The target was a putative signal transduction protein from Escherichia coli.

Target sequence: MNSCDFRVFLQEFGTTVHLSLPGSVSEKERLLLKLLMQGMSVTEISQYRNRSAKTISHQKKQLFEKLGIQSDITFWRDIFFQYNPEIISATGSNSP

Starting nanobody, numbered sequentially along the chain: QVQLVESGGGSVQAGGSLRLSCAASGKTSEILLVGWFRQAPGKEREGVAALNVYSGSTYYADSVKGRFTVSLDNAKNTVYLQMNSLKPEDTALYYCAALVYDPDGGNMFGLYTYWGQGTQVTVSA

Co-folded model of the target and the binder:
């Protein structure tokens, strides 16, 4: 089964983590995941991507189904249980 | 809320060893990552080692690889940093930090970092 590499900087901890996602996760879905993991709300993503909030909500629901994420409340637990993010760097002080 | 208390710092000669401890209390079941950071006078704080609490996967800065080992004692909710072959360049204030997920905020982004007060490590030539 194909997979794709996904990297995201968790600004709150100053670390970059790597996940291997299912290959069925599209480039647009990886962007959405990155924005969600960086703390953006659906409303903020809607404005950032110039799409309706309804469209973003639908895309989020489909992304959650692909990733096996049950809900907003379980998001980080499900990510950590299923994809075991690997820490690949820790800068500590060089935030933006 | 999570509270972190470091201990085990002190003075040691180059080539020596120390073991730092970081005892966690509070809502510890929601900790995702733990890490050790250090800051020497006049320098930026830097990441030293980190551990994914779920998988046990570890990270080490290049400057400490092969000399430092991070580990977790689940029964005691305590993270350790074993520091071997210490060098004067390792002199710094060492901090424990934990990335915690708190979903009570009503969105998926209740990620918070809690920091300990720090423990001093001094390595003399």
């Amino acid at each position: 089964m194909n997979s794709c590499d996904f990297r995201v900087f968790l600004q709150e901890f100053g670390t970059t983590v790597h996940l291997s996602l299912p290959g069925s996760v599209s480039e647009k879905e990886r962007l959405l995941l990155k924005l969600l993991m960086q703390g953006m709300s659906v409303t903020e993503i809607s404005q950032y991507r110039n799409r309706s909030a309804k469209t973003i909500s639908h895309q989020k629901k489909q992304l959650f189904e692909k990733l096996g994420i049950q809900s907003d409340i379980t998001f980080w637990r499900d990510i950590f249980f299923q994809y075991n993010p690997e820490i690949i760097s820790a800068t500590g002080s060089n935030s933006p | 809320q999570v509270q972190l208390v470091e201990s085990g710092g002190g003075s040691v000669q180059a080539g020596g060893s120390l073991r730092l401890s970081c005892a966690a209390s509070g809502k510890t079941s929601e900790i995702l990552l733990v890490g050790w950071f250090r800051q020497a006078p006049g320098k930026e704080r830097e990441g030293v080692a980190a551990l994914n609490v779920y998988s046990g996967s570890t990270y080490y800065a290049d400057s400490v690889k092969g000399r430092f080992t991070v580990s977790l004692d689940n029964a005691k909710n305590t993270v350790y940093l074993q520091m071997n072959s210490l060098k004067p360049e390792d002199t710094a204030l060492y901090y424990c930090a934990a990335l915690v997920y708190d979903p009570d905020g009503g969105n998926m982004f209740g990620l918070y970092t809690y920091w300990g007060q720090g423990t001093q490590v001094t390595v003399s030539a």

All structures and outcomes described here were predicted rather than measured, and may not reflect real binding.

For mutant L33S, predicted affinity went down. In the starting design, Leu33 of the binder's CDR1 loop lay against the target's Phe13, Phe80 and Ile87. Serine only grazed target Gln11, and the nanobody adopted a different pose. A small polar side chain probably could not hold this hydrophobic cluster. The starting design remained the incumbent, the best design so far.

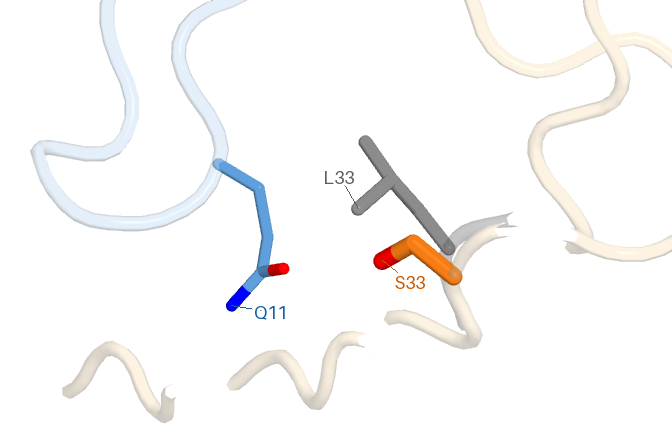
L33S near target Gln11, with the old binder laid onto the new pose, the old side chain gray, the new one orange and target residues blue. In every panel, a dashed line is a polar contact in that particular model; the description keeps to bonds found in a majority of the models.

The verdict on L32V was a predicted impairment of binding. Valine at this CDR1 position still met target Phe80, as leucine had, but binder Asn52 lost its contact with that ring, and binder Thr113 lost packing and a backbone hydrogen bond with target Glu12. The shorter, beta-branched side chain may have seated the loop less well. Leu32 stayed.

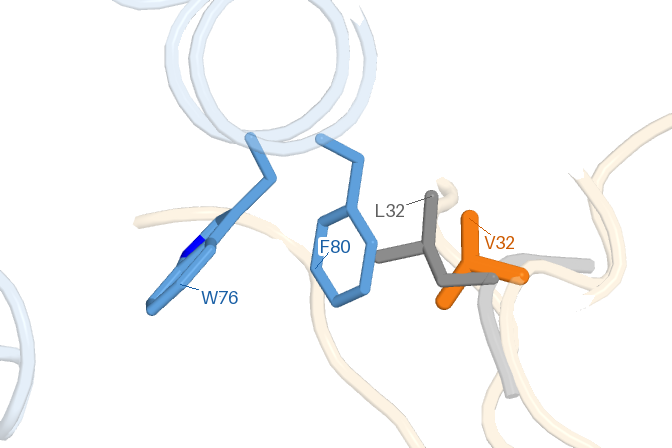
L32V beside target Trp76 and Phe80.

It seemed that Y112T left predicted affinity about where it was. Both tyrosine and threonine at this CDR3 position merely brushed target Glu12. Elsewhere, binder Leu32 gained contact with target Trp76, while binder Thr113 lost its backbone hydrogen bond to Glu12. These small changes may have offset each other, and the incumbent stood.

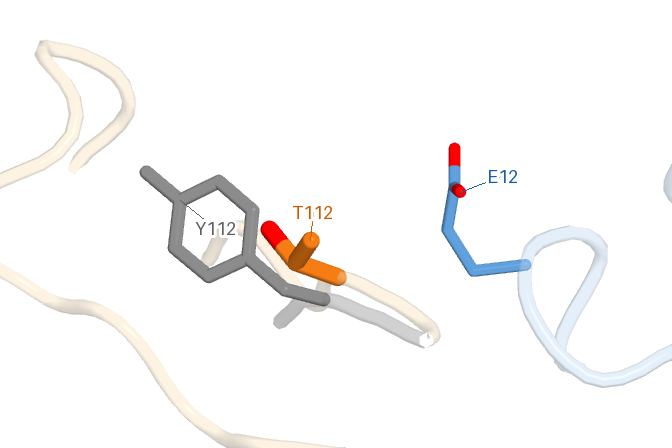
Y112T next to target Glu12.

The expectation for L33I+V34M+M108F was stronger binding, and this mutant became the incumbent. Ile33 kept leucine's target partners, Phe13, Phe80 and Ile87, while offering them a differently branched hydrocarbon. Val34 had skimmed Phe13, whereas Met34 had no persistent target contact. In CDR3, Met108 had reached target Leu36, Lys60, Phe64, Asp72 and Phe75, with a backbone hydrogen bond to Trp76; Phe108 met only Asp72 and Ile73. The contacts did not explain the gain, and no single replacement could be credited.

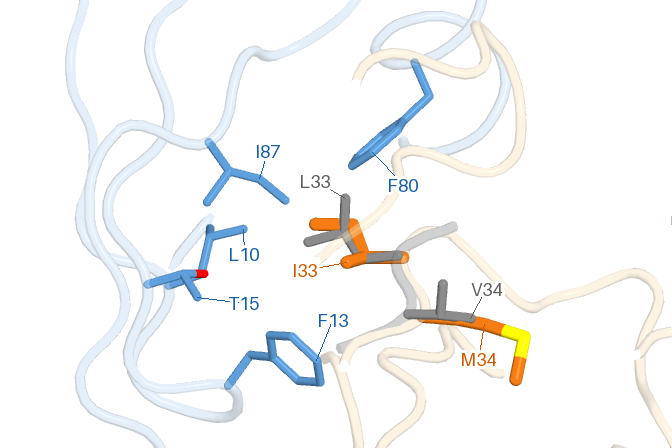
L33I and V34M with target Leu10, Phe13, Thr15, Phe80 and Ile87.

With L32V+I33M+F108T, computed affinity decreased relative to the incumbent. Val32 retained target Phe80 but not Trp76, Met33 kept isoleucine's partners, and Thr108 retained target Asp72 but not Ile73, which binder Pro103 picked up. Binder Asn52 lost both its contact with Phe80 and its hydrogen bond to the backbone of target Pro85. The result agreed with the earlier cost of valine at position 32, although the other replacements may have contributed.

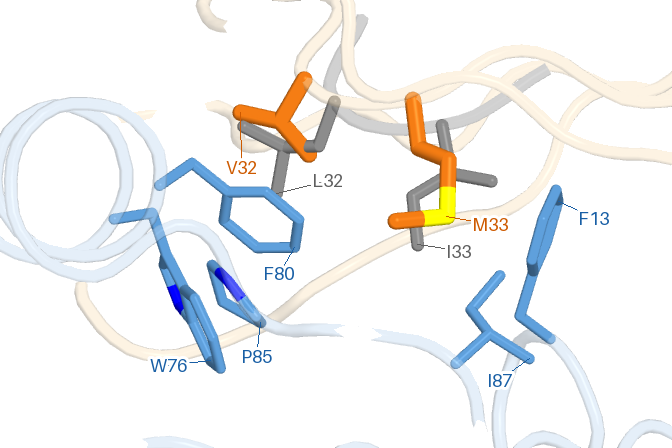
I33M and L32V among target Phe13, Trp76, Phe80, Pro85 and Ile87.

For mutant L111P, predicted affinity fell sharply. Leu111 in CDR3 had rested against target Leu10 and Trp76, whereas proline found no lasting partner. The pose shifted, and binder Leu99 and Thr113 lost interactions with target Glu12. Proline removes leucine's hydrophobic reach and also restricts the backbone, and either effect could have unsettled the loop.

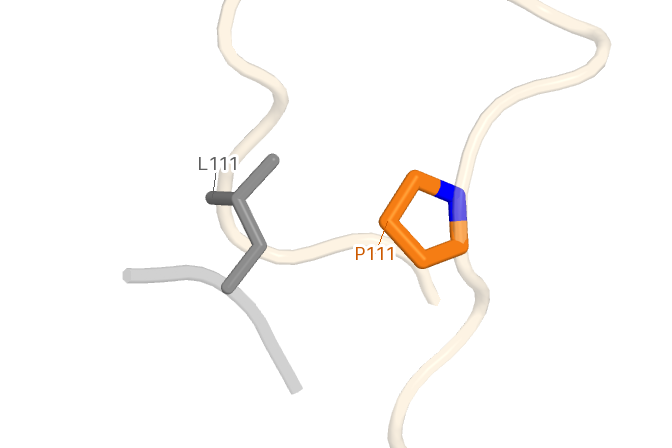
L111P, with the old binder laid onto the new pose and no target residue near enough to be drawn.

The verdict on Y112T, now made in the mutant carrying Ile33, Met34 and Phe108, was a predicted improvement, and it became the incumbent. Position 112 again only brushed target Glu12 before and after. Binder Thr113 lost packing and a backbone hydrogen bond with Glu12, and framework Arg45 lost a hydrogen bond to target Ser93, so the contacts did not account for the gain. The value of this replacement apparently depended on the surrounding sequence.

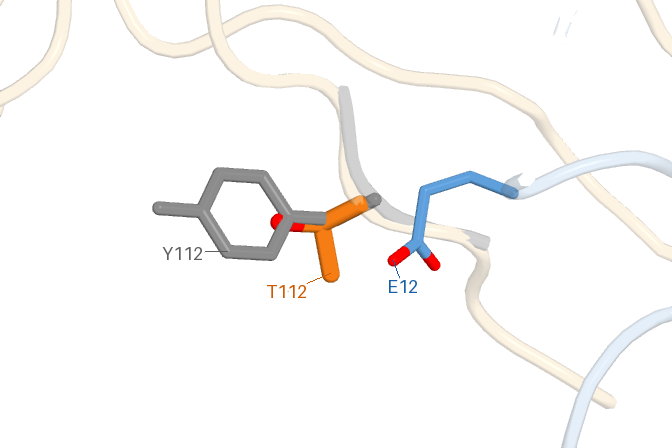
Y112T beside target Glu12.

It appeared that Y54I+Y59K+P103Q left predicted affinity far lower. In CDR2, Ile54 preserved tyrosine's contacts with target Arg77, Phe80 and Phe81, and in CDR3 position 103 stayed at the fringe of target Ile73. Tyr59, however, had lain along target Ile87, Ile88, Ser89 and Ala90, and Lys59 exchanged that strand for a salt bridge with Glu86 and contact with Pro96. The pose shifted, binder Ile33 and Phe37 both lost target Phe13, and Ile33 also lost Ile87. The new charge pair seemed a poor substitute for broad aromatic packing, though Y59K was not tested alone.

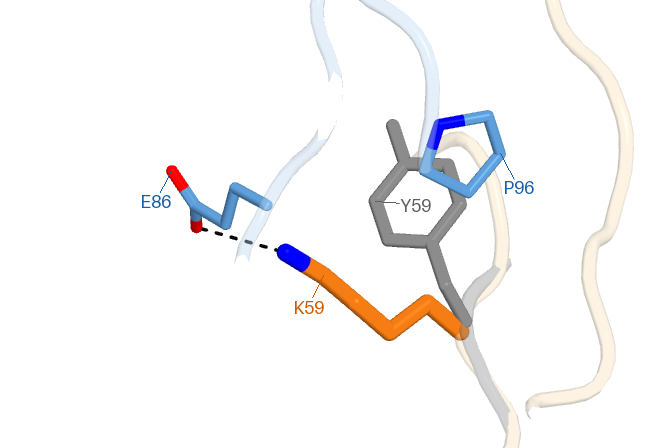
Y59K with target Glu86 and Pro96, the old binder laid onto the new pose.

I33M on its own was expected to weaken binding. Methionine met the same target residues as isoleucine, namely Phe13, Phe80 and Ile87, so no lost partner explained the result. Its longer, more flexible chain may have fitted the cluster less snugly or cost more to immobilize. Taken with the serine mutant, this suggested that the site needed a compact branched shape as well as hydrophobicity.

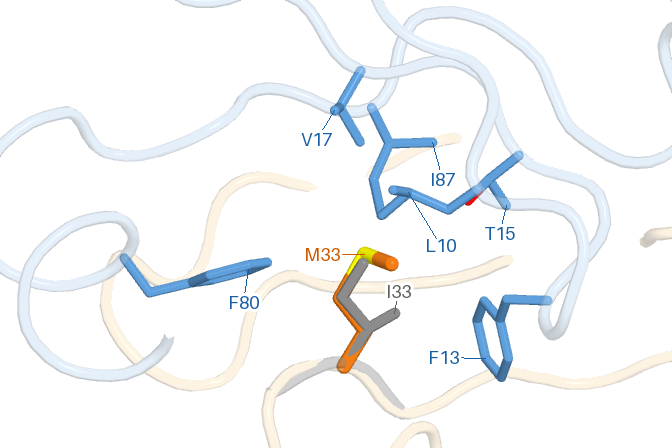
I33M amid target Leu10, Phe13, Thr15, Val17, Phe80 and Ile87.

With F108P+G110K, modelled affinity increased relative to the incumbent, and both CDR3 replacements were carried forward. Pro108 kept phenylalanine's contact with target Asp72 but gave up Ile73, while Lys110, like glycine, only skirted target Gly39 and Trp76. No new contact accounted for the improvement. Adding proline and removing glycine both limit backbone freedom, so the loop may have been better organized for binding, but the contributions could not be separated.

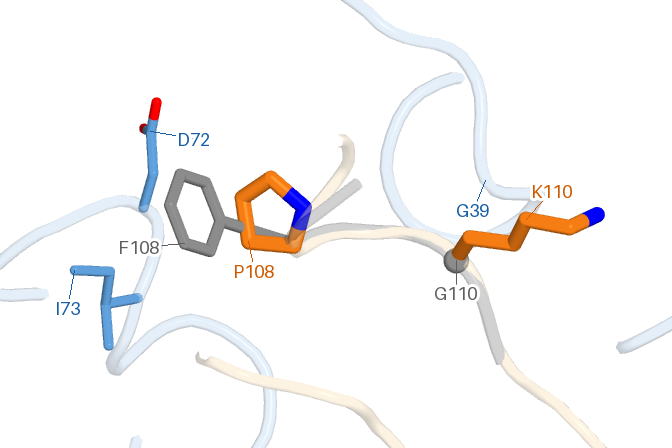
F108P and G110K near target Gly39, Asp72 and Ile73.

For mutant V100A+G105S+T112K, predicted affinity was essentially flat, and the incumbent was retained. CDR3 positions 100 and 105 had no regular contact with the target in either form. Lys112 remained as marginal to target Glu12 as threonine had been, and formed no salt bridge despite the complementary charge.

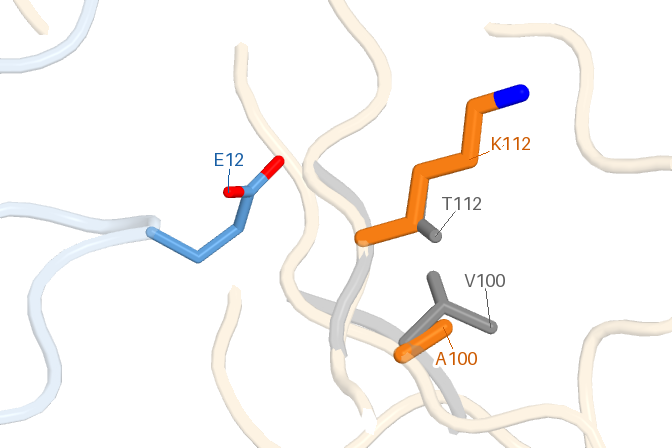
T112K and V100A, shown with target Glu12.

The computed verdict on L111I was an equivalent binder, so Leu111 stayed. Isoleucine preserved leucine's contacts with target Glu12 and Trp76 and added Leu10, while binder Tyr59 gained a hydrogen bond to the backbone of target Ala90. In contrast to proline, either branched aliphatic residue seemed able to cover the tryptophan and suit the loop.

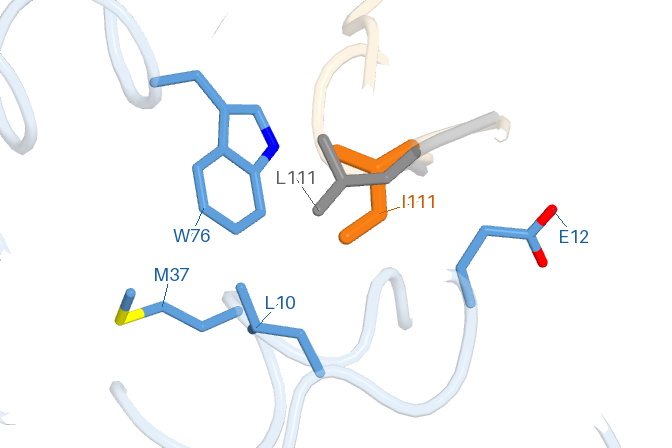
L111I with target Leu10, Glu12, Met37 and Trp76.

It seemed that L32I+A98I left predicted affinity lower. Ile32 still met target Trp76 and Phe80, and CDR3 position 98 still only grazed target Phe13. Binder Asn52 traded its hydrogen bond to the backbone of target Pro85 for one to Asn84, and binder Tyr59 lost target Ile88. Isoleucine shares valine's beta branch, which may have been unwelcome at position 32, although the added bulk at 98 could also have been responsible.

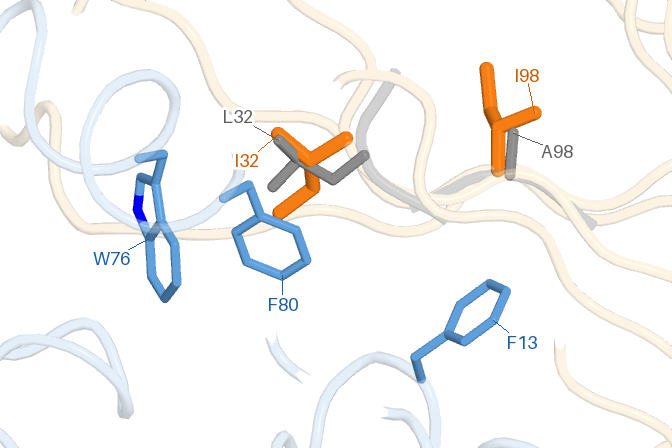
L32I and A98I with target Phe13, Trp76 and Phe80.

L99M+T113S was expected to leave binding about unchanged, and neither CDR3 replacement was kept. Met99 extended leucine's contacts with target Glu12 and Phe13 to Leu10 and Thr15, without evident benefit. In the incumbent, Thr113 touched Phe13 and hydrogen-bonded with Glu12, its backbone bond having returned. Ser113 also touched the ring and bonded to the glutamate, suggesting that either small hydroxyl residue could serve.

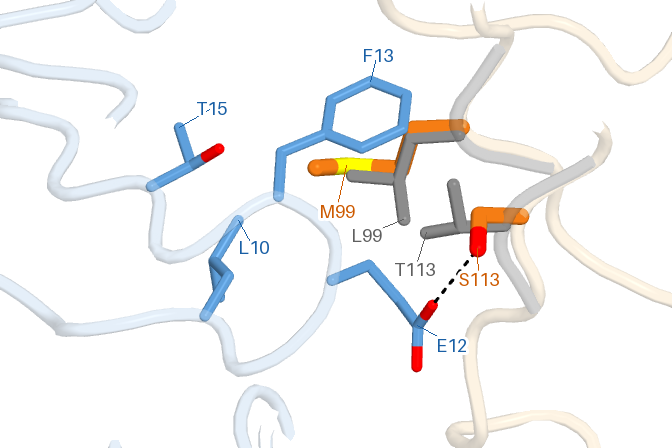
L99M and T113S beside target Leu10, Glu12, Phe13 and Thr15.

With T112N, computed affinity roughly matched that of the incumbent, which was retained. Asparagine gave up threonine's glancing contact with target Glu12. The binder's framework residues Arg45 and Trp115 also lost their packing against target Ser95 and Pro96, respectively, which suggested that these contacts at the end of the target chain contributed little.

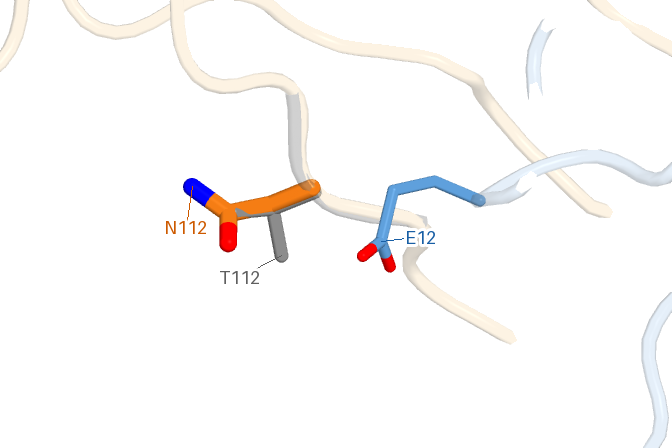
T112N near target Glu12.

For mutant Y101D+T113M, predicted affinity dropped. Asp101 in CDR3 still touched target Trp76, but presented a carboxylate where there had been an aromatic ring. Met113 lay against target Glu12 and Phe13 without threonine's hydrogen bonds, and binder Ala97 and Leu99 lost contact with Phe13 and Glu12, respectively. Either the charge beside the tryptophan or the bulk at 113 could have caused the decline.

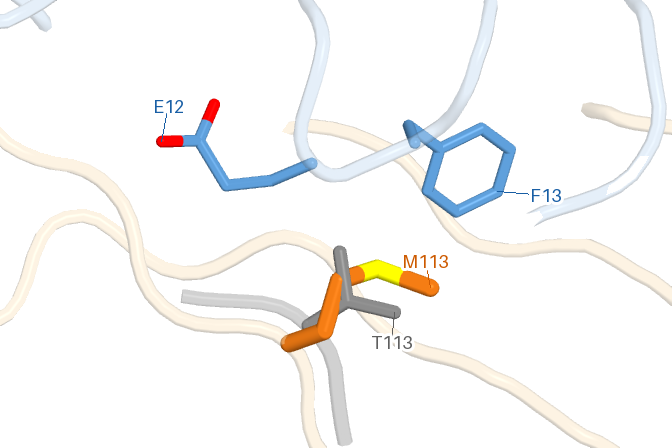
T113M beside target Glu12 and Phe13.

The verdict on P108K was predicted equivalence, and Pro108 stayed. Lysine kept the contact with target Asp72 and added Ile73, but formed no salt bridge. That so flexible a residue could stand in for proline argued against rigidity at position 108 as the sole source of the earlier gain.

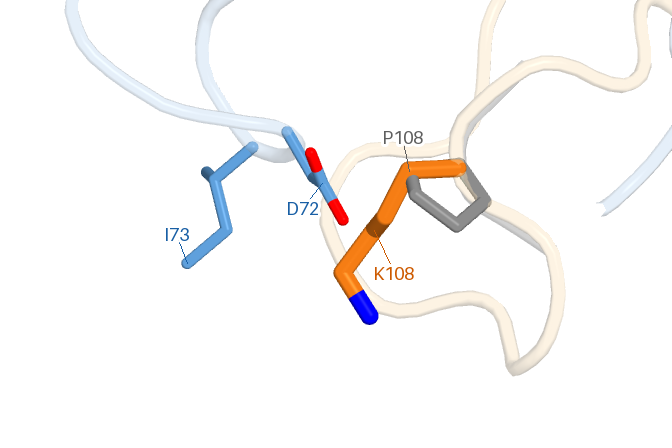
P108K next to target Asp72 and Ile73.

It appeared that N52G+T113Y left modelled affinity lower. In CDR2, glycine gave up asparagine's contact with target Phe80 and its hydrogen bond to the Pro85 backbone, and only brushed Ile87. Tyr113, like methionine before it, met target Glu12 and Phe13 without hydrogen bonding, and binder Leu99 again lost Glu12. This repetition suggested crowding at 113, although neither large residue was tested alone.

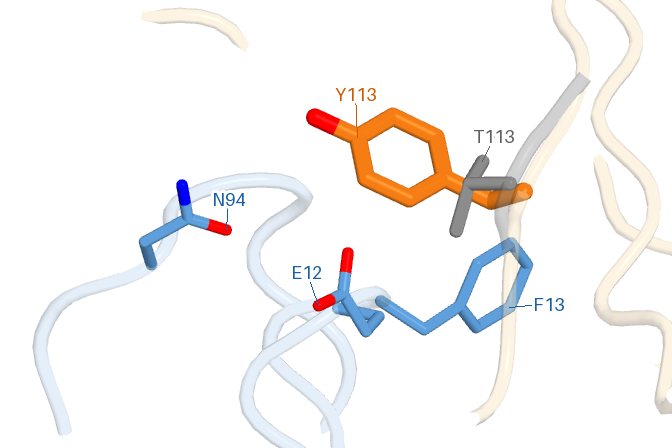
T113Y with target Glu12, Phe13 and Asn94.

The best design overall was L33I+V34M+M108P+G110K+Y112T, which was predicted to bind far better than the starting nanobody, with a confidently modelled interface.

Final sequence: QVQLVESGGGSVQAGGSLRLSCAASGKTSEILIMGWFRQAPGKEREGVAALNVYSGSTYYADSVKGRFTVSLDNAKNTVYLQMNSLKPEDTALYYCAALVYDPDGGNPFKLTTYWGQGTQVTVSA

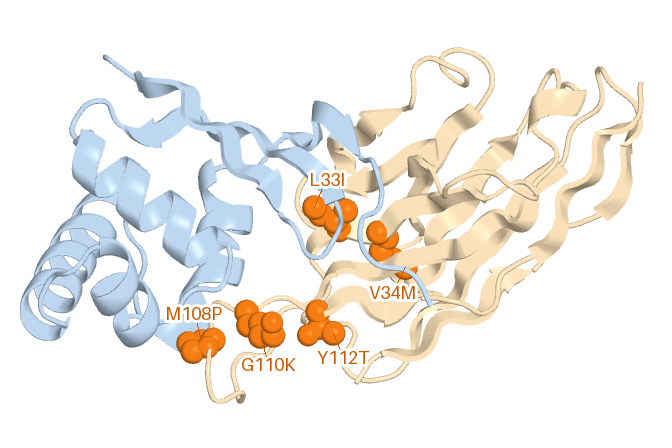
The whole final complex, with the target pale blue, the binder pale orange and the side chains that differ from the start as orange spheres.

The predictions favored a binder that covered the target's Phe13, Trp76, Phe80 and Ile87 with well-fitted hydrophobic side chains: isoleucine or leucine at binder positions 33 and 111, leucine at 32, and leucine or methionine at 99. The best design also kept its aromatic Tyr59 along the target strand from Ile87 to Ala90, and its Tyr101 against target Trp76. Binder Phe109, never replaced, ended up against target Leu36, Phe64, Asp72 and Phe75, much of the surface first held by Met108. For polar recognition, the predictions favored binder Asn52 facing the backbone of target Pro85, and threonine or serine at 113 beside target Glu12. Binder positions 100, 105, 108 and 112 tolerated varied side chains.

The clearest replacements to avoid, each predicted to weaken binding on its own, were valine at 32, serine or methionine at 33, and especially proline at 111. Combined mutants also cast doubt on isoleucine at 32, glycine at 52, lysine at 59, aspartate at 101 and large residues at 113. Overall, the predictions favored preserving the fit around the target's aromatic residues over adding contacts at the edges.